Changing a nanobody against HMG-CoA reductase

The starting design is a 116-residue nanobody that sits against hydroxymethylglutaryl-CoA reductase from an Anaerolineae bacterium, mostly on the target's loops. All structures and binding effects here are predicted from computer-built interfaces, not measured.

Target, possibly one domain of the enzyme: MSSTPVSILSKFYEQDSLHNTDDGFELVFRNRLAPTTLIGVGPLTIDGEQYSGEQVVIQLERPREGHSRPPTPIVRTAEQISDEKRVSFGVNVIARVAVSGPQLSPGPYRVALALRTKEVGDITVTADDEIVAEP

Starting binder: QVQLVESGGGLVRTGGSLRLSCAASGSGVILLLAKWYRQAPGLQREWIATIFKNRSTSYASSVEGRFTGSRENEETVYLYLNNLEPEDTAVYYCEVVIAQGLELYWGQGTQVTVSS

Co-folded model of the target and the binder:
Amino acid sequence: MSSTPVSILSKFYEQDSLHNTDDGFELVFRNRLAPTTLIGVGPLTIDGEQYSGEQVVIQLERPREGHSRPPTPIVRTAEQISDEKRVSFGVNVIARVAVSGPQLSPGPYRVALALRTKEVGDITVTADDEIVAEP
Amino acid sequence: QVQLVESGGGLVRTGGSLRLSCAASGSGVILLLAKWYRQAPGLQREWIATIFKNRSTSYASSVEGRFTGSRENEETVYLYLNNLEPEDTAVYYCEVVIAQGLELYWGQGTQVTVSS
């Protein structure tokens, strides 16, 4: 009798990271799978609305370990990541995804980020999050 | 539902070879990757190999050159263990991530015993 499977999907998204910014909104993903090579990012889908290309900026950050300083982030638009312009995406690297555009109304959202990788192909990370109304 | 079965272990003499198999059962299973680990009594579980969907592989330094991973099909990977030494005696486990839901599965393990 097999045990209940463990999904790692929720670990690929940083819960509570969805928030508005001056120029749009932002959310955070983390690679919990394996060392991979990004050959495409996007679309990002928020309740069916898609964002891609130059309006989507991905900042790749290795998390701090202990007291060491984190490495310098790599910053690319989704347009700048392709099979010709590949980007390393190591385990535990944070992908901070910032979108230029209208801010999101407070409330719940289903988010999905498409990733194209050389090693494991196309992956879509989905999660539920919310924009919290200001007090 | 998905079940994961490791097989192919056994008793071999030093210098021998084995082929371990890690097979997922279930409709439409596609392994995104498979990782092989081993655990000897009283020791921590050790990662030894990763086999990716695109068939690329990576290995721990302790086994590189002696062990080879390969992908048979979308549901099955192998680990070829060559030039085995008594220090390779362990239970070998396969951990997989499948495309559907990014679900993680571990097998029950298969025993490898290497005698002098």
């Amino acid at each position: 009798m097999s045990s209940t499977p463990v999904s790692i999907l929720s670990k690929f998204y940083e819960q509570d990271s969805l928030h508005n910014t001056d120029d749009g909104f932002e959310l955070v993903f983390r690679n919990r799978l394996a060392p991979t090579t990004l050959i495409g990012v996007g679309p990002l889908t928020i309740d069916g609305e898609q964002y891609s290309g130059e309006q989507v900026v991905i900042q790749l950050e290795r998390p701090r370990e202990g007291h060491s300083r984190p490495p310098t982030p790599i910053v690319r638009t989704a347009e700048q990541i392709s099979d010709e312009k590949r980007v390393s995406f190591g385990v535990n690297v944070i992908a901070r995804v910032a979108v230029s555009g209208p801010q999101l109304s407070p409330g719940p959202y289903r988010v999905a980020l498409a990733l194209r990788t050389k090693e494991v192909g196309d992956i879509t990370v989905t999660a539920d999050d919310e924009i919290v109304a200001e007090p | 539902q998905v079940q994961l079965v490791e097989s192919g272990g056994g008793l071999v003499r030093t210098g021998g070879s084995l082929r371990l198999s890690c097979a997922a059962s279930g409709s439409g299973v596609i392994l995104l990757l498979a990782k092989w680990y081993r655990q000897a009594p009283g020791l921590q579980r050790e990662w030894i190999a990763t086999i990716f969907k695109n068939r690329s592989t990576s290995y721990a330094s302790s086994v590189e050159g002696r062990f080879t991973g390969s992908r048979e099909n979308e549901e099955t990977v192998y680990l070829y263990l060559n030039n085995l030494e008594p220090e390779d005696t362990a239970v070998y486990y396969c951990e997989v991530v499948i495309a559907q839901g990014l679900e993680l599965y571990w097998g029950q393990g298969t025993q490898v015993t290497v005698s002098s």

Numbering runs sequentially along each chain, with no antibody scheme. The binder's CDR3 lies along target P5 to L9, pairing backbones with V6 and I8. CDR2 meets target A34 and K118 to V120, while CDR1 rests against target L33, V120 and I123. Each round tests binder swaps against the parent sequence, the best design so far.

Round 1. Does binding survive E103L, in CDR3, intact? Prediction: Yes, essentially intact. The glutamate lies against target P5 and S7, and the leucine against S7 alone. The negative charge appears dispensable, but removing it brings no gain, so the parent sequence stays.

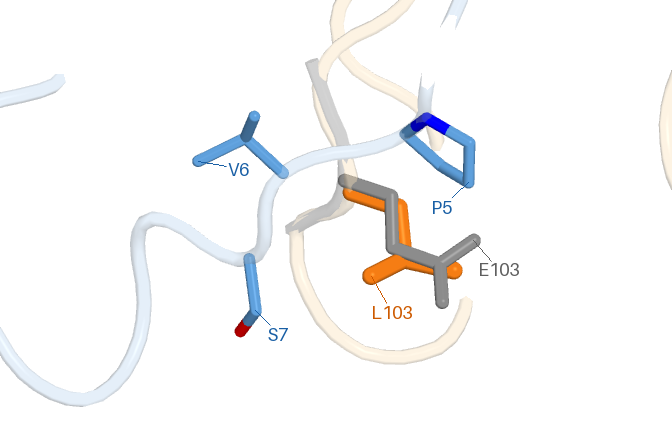
E103L beside target P5, V6 and S7, with the old side chain gray, the new one orange and target residues blue. The close-ups each come from a single predicted structure, whose polar contacts are dashed; the text counts only contacts that most of the models share.

Round 2. Is the version with K53I, in CDR2, a better binder than the parent sequence? Prediction: No, a far poorer one. The lysine rests on target V120 and shares a backbone hydrogen bond with E119. With isoleucine, no reliable binding position emerges. Its branching close to the backbone may disturb the loop shape that this bond needs. K53 stays.

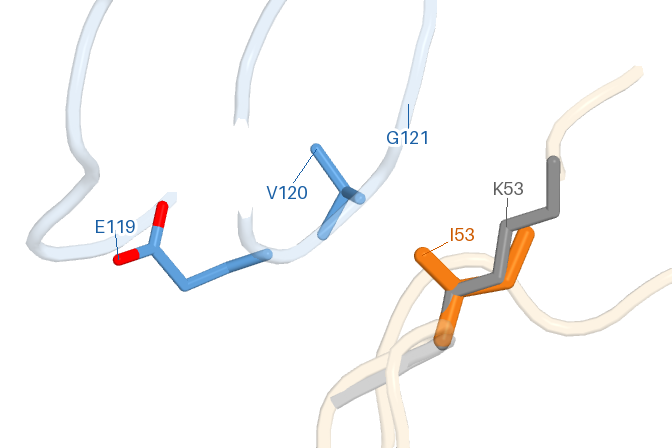
K53I laid onto the earlier design's pose, with target E119, V120 and G121.

Round 3. Is F52Y, in CDR2, positive, negative or null for affinity? Prediction: Positive, most likely. Both rings sit against target A34 and E119, but tyrosine adds a hydrogen bond to the backbone of P35. Its hydroxyl seems to supply a polar anchor without sacrificing packing. This variant becomes the parent sequence.

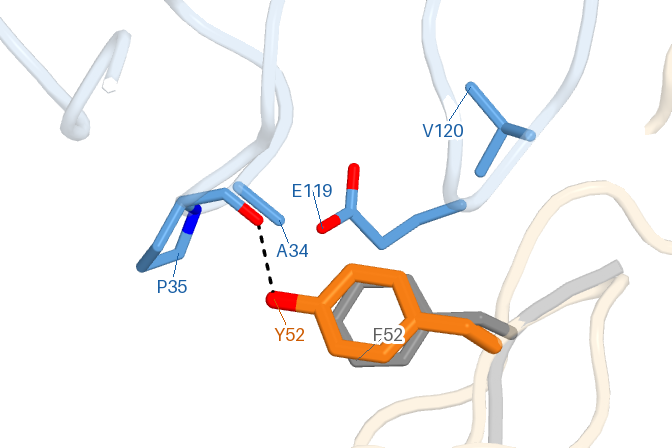
F52Y with target A34, P35, E119 and V120.

Round 4. Is the Y52Q variant a stronger binder? Prediction: No, much weaker. Tyrosine touches target A34 and E119 and bonds to P35, whereas the glutamine variant cannot be placed with confidence. Glutamine can also donate hydrogen bonds, so the missing ring is the likelier problem. Y52 remains.

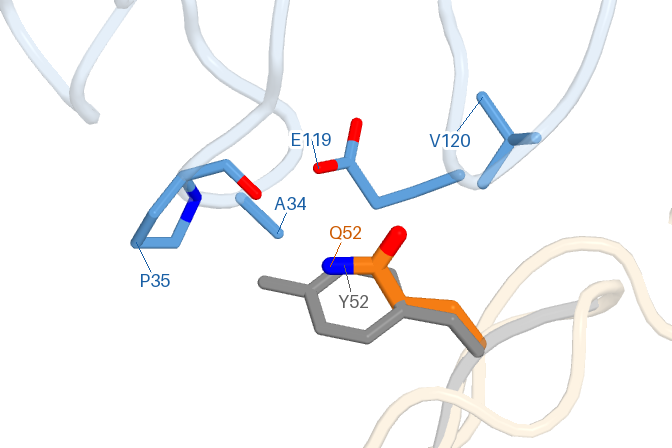
Y52Q laid onto the earlier design's pose, with target A34, P35, E119 and V120.

Round 5. Does the variant combining L33I in CDR1, Y52F in CDR2 and Y105L in CDR3 hold the target more tightly? Prediction: Seemingly not; its grip loosens. Binder I33 keeps the contact with target L33 and adds V120, L105 still meets P5, and F52 keeps its packing but loses the P35 bond. Elsewhere, binder L4 and W106 gain hydrogen bonds to target S2 and S3, and binder E103 packs against V6. Losing the hydroxyl fits round 3, though the other swaps may share the blame. None is kept.

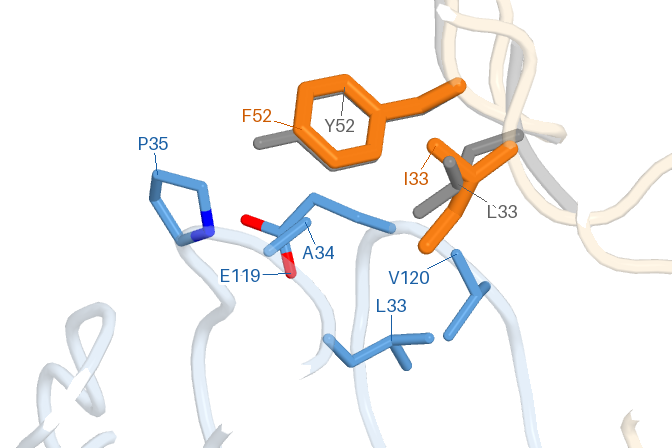
Y52F and L33I with target L33, A34, P35, E119 and V120.

Round 6. What does L102Y, in CDR3, do to affinity? Prediction: It leaves it about the same. Both residues pair backbones with target I8 and touch L9, and tyrosine also reaches I123. There is apparently room for a ring, but no clear reward for one. The parent sequence is unchanged.

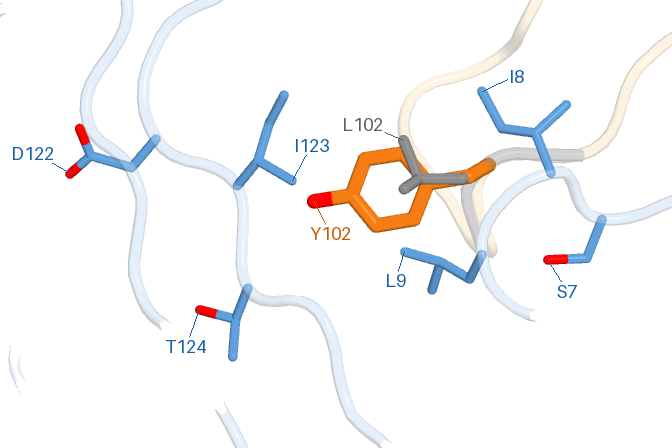
L102Y with target S7, I8, L9, D122, I123 and T124.

Round 7. Does binding come through E103W intact? Prediction: Yes, with little change. Here the glutamate only grazes target P5, V6 and S7, while tryptophan lies against all three. As in round 1, this position seems fairly indifferent to its side chain. The swap is not adopted.

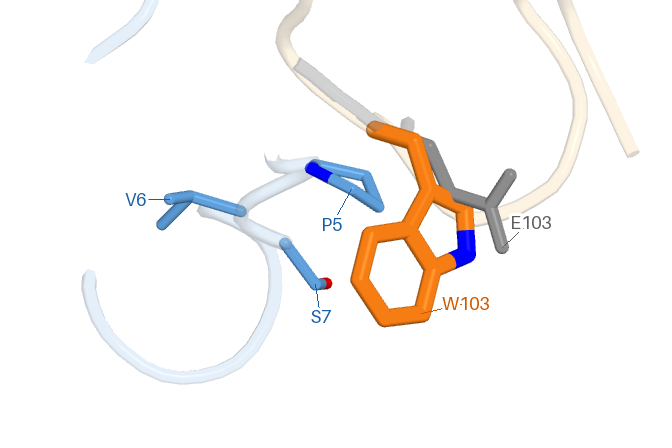
E103W with target P5, V6 and S7.

Round 8. Does K35R, at the end of CDR1, make a better binder than the parent sequence? Prediction: Yes, a better one. Lysine and arginine both hydrogen-bond to the backbone of target L33, so the contacts alone do not explain the gain. Arginine's longer reach and broad charged tip may give that bond better geometry. R35 is carried forward.

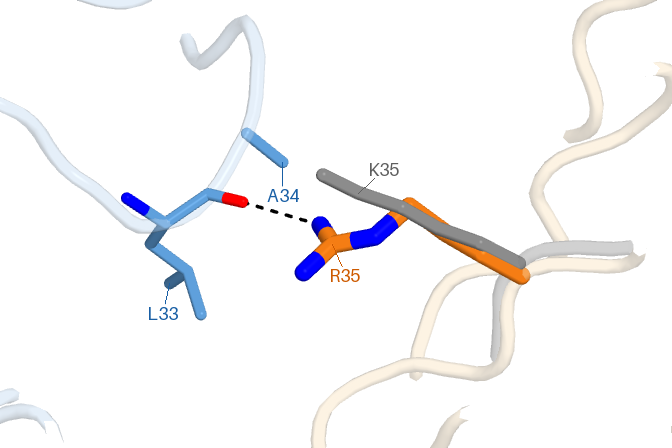
K35R with target L33 and A34.

Round 9. How do S58D in CDR2 and L102M and E103L in CDR3 rate together for affinity? Prediction: Positive, most likely. Binder position 58 has no lasting target contact before or after, and position 103 trades target P5 for S7. Methionine at 102 keeps leucine's backbone bond to target I8 and its packing on L9, F12 and I123, and adds packing on I8 and L33. A flexible, oily chain plausibly suits this hydrophobic patch, but no swap can be credited alone. All three enter the parent sequence.

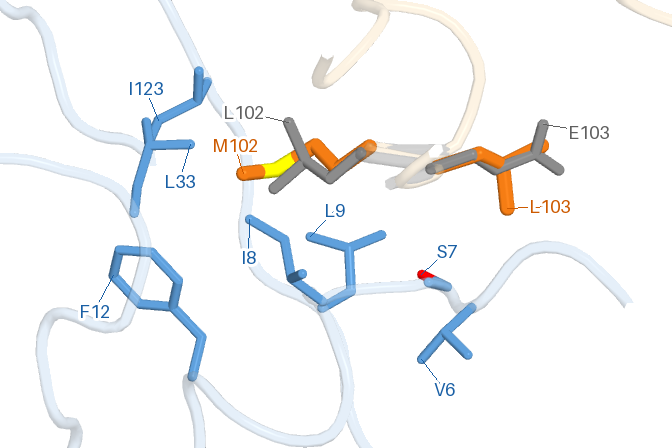
L102M and E103L with target V6, S7, I8, L9, F12, L33 and I123.

Round 10. Is the variant with G101E, in CDR3, a stronger binder? Prediction: No, far weaker. The glycine's backbone hydrogen-bonds to target S7, while the glutamate variant finds no convincing placement. Glycine allows backbone angles that other residues resist, and the loop may depend on them. G101 stays.

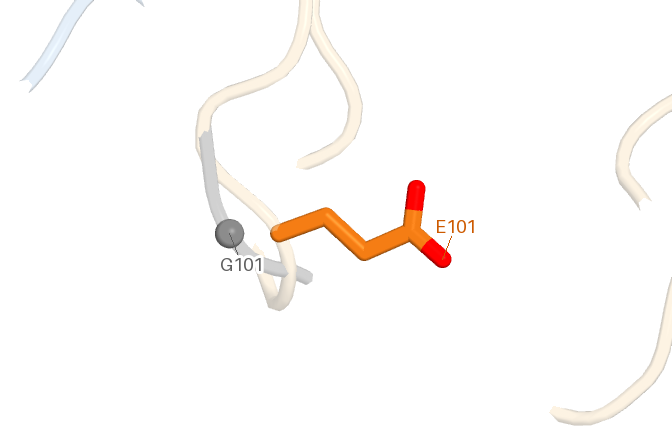
G101E laid onto the earlier design's pose, with no target residue close enough to draw.

Round 11. Do Y52M in CDR2 and L104M and Y105R in CDR3 together tighten the hold on the target? Prediction: Seemingly not; it loosens greatly. In the parent sequence, Y52 meets target A34 and E119, L104 bonds to V6 and touches I8, and Y105 rests on P5. The variant has no dependable bound arrangement. Losing the ring at 52 echoes round 4, but the three effects cannot be separated. All are dropped.

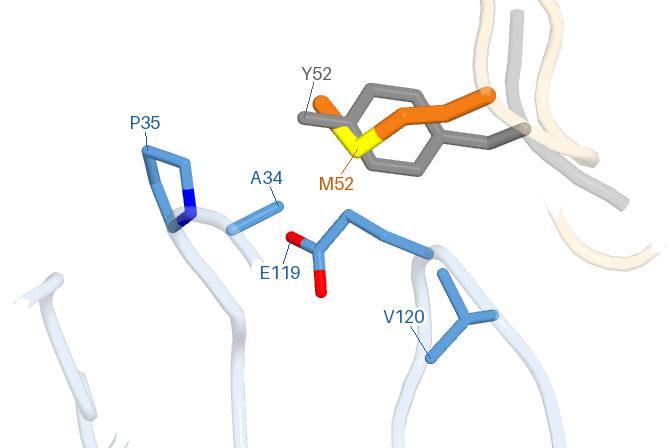
Y52M with target A34, P35, E119 and V120.

Round 12. What does R35L do to affinity? Prediction: It reduces it sharply. Arginine bonds to the backbone of target L33, and with leucine the complex is no longer modelled with confidence. Unlike lysine and arginine, leucine has neither a charge nor a side-chain hydrogen-bond donor, which probably explains the loss. R35 is retained.

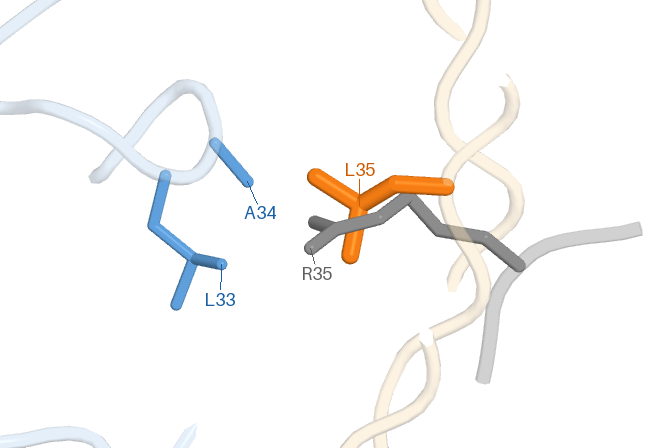
R35L with target L33 and A34.

Round 13. Does binding survive Y52P intact? Prediction: No, it weakens severely. Tyrosine lies against target A34 and E119, but the proline variant settles into no clear position. Proline removes the aromatic ring and may also distort the backbone leading into binder K53 and N54. The parent sequence stands.

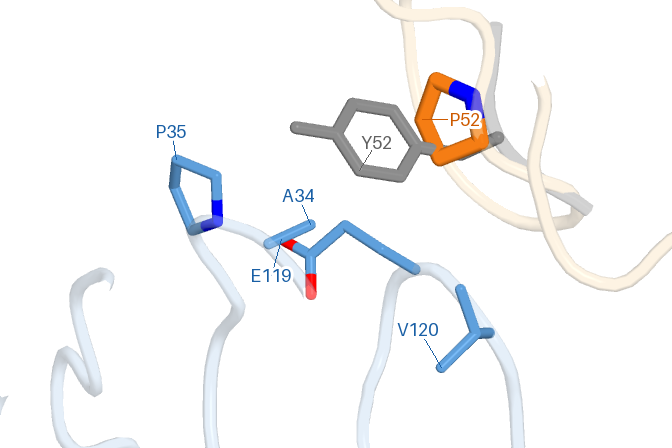
Y52P laid onto the earlier design's pose, with target A34, P35, E119 and V120.

Round 14. Is the version with T57V, in CDR2, a better binder? Prediction: No, the two are on par. Neither residue touches the target consistently, so exchanging a hydroxyl for a methyl probably matters little. Binder L103 picks up target P5 without evident benefit. T57 stays.

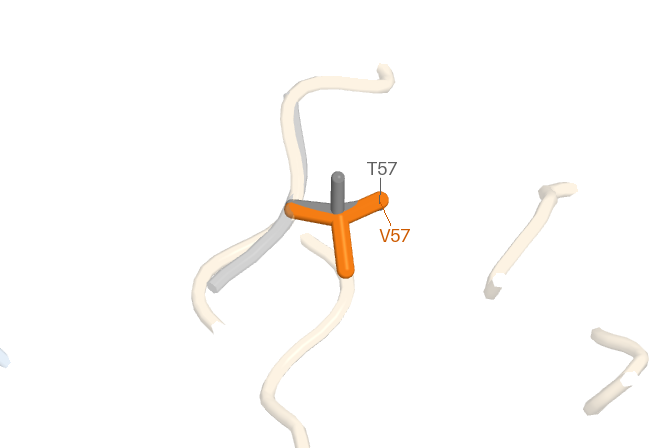
T57V, with no target residue close enough to draw.

Round 15. Is I98T, in CDR3, positive, negative or null for affinity? Prediction: Null, most likely. Neither isoleucine nor threonine keeps a contact with the target, which may be why a smaller, more polar side chain is tolerated. The swap is left out.

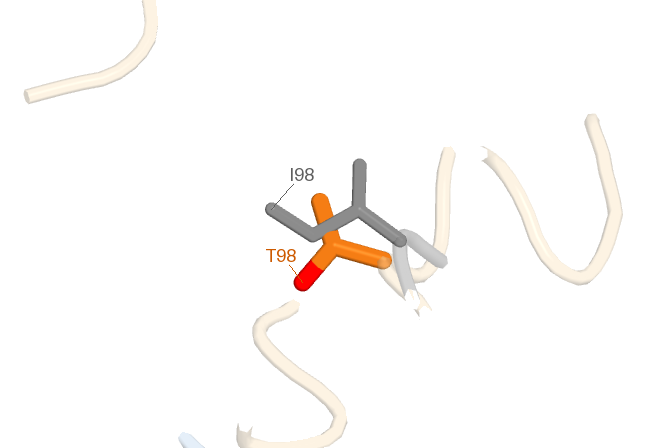
I98T, with no target residue near enough to show.

The best design overall comes from round 9 and carries K35R, F52Y, S58D, L102M and E103L. It is predicted to bind far better than the start, with moderate confidence in the modelled interface.

Final binder: QVQLVESGGGLVRTGGSLRLSCAASGSGVILLLARWYRQAPGLQREWIATIYKNRSTDYASSVEGRFTGSRENEETVYLYLNNLEPEDTAVYYCEVVIAQGMLLYWGQGTQVTVSS

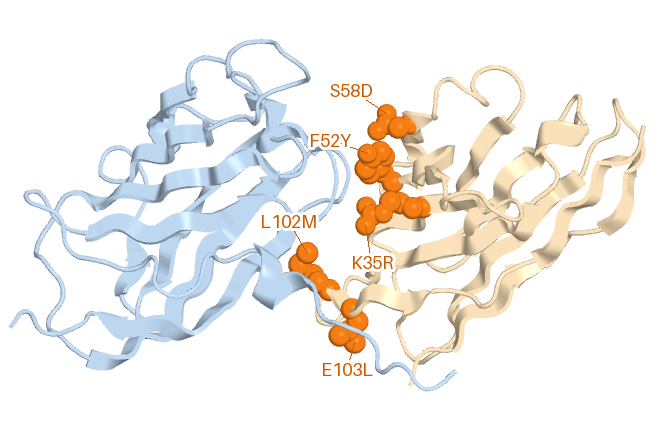
The final complex, with the target pale blue, the binder pale orange and side chains that differ from the start as orange spheres.

What does this target want from a binder? The predictions favor a CDR3 whose backbone runs along target V6 to I8, with glycine at binder 101 and a hydrophobic residue at 102 facing target I8, L9, F12, L33 and I123. Methionine serves there in the best design, though it is never tested alone. Binder L32, L33, V97, L104 and Y105 supply further packing.

At binder 52, the predictions favor an aromatic ring against target A34 and E119, preferably tyrosine, although its bond to P35 is absent from the final model. Binder K53 and N54 hold the backbone of target E119, with N54 also bonding to K118. Binder 35 does best with a long, positively charged donor for the backbone of target L33, arginine ahead of lysine.

Positions 57, 98 and 103 tolerate the swaps tried, and added contacts alone do not guarantee a predicted gain. The predictions argue against glutamine or proline at 52, isoleucine at 53, leucine at 35 and glutamate at 101.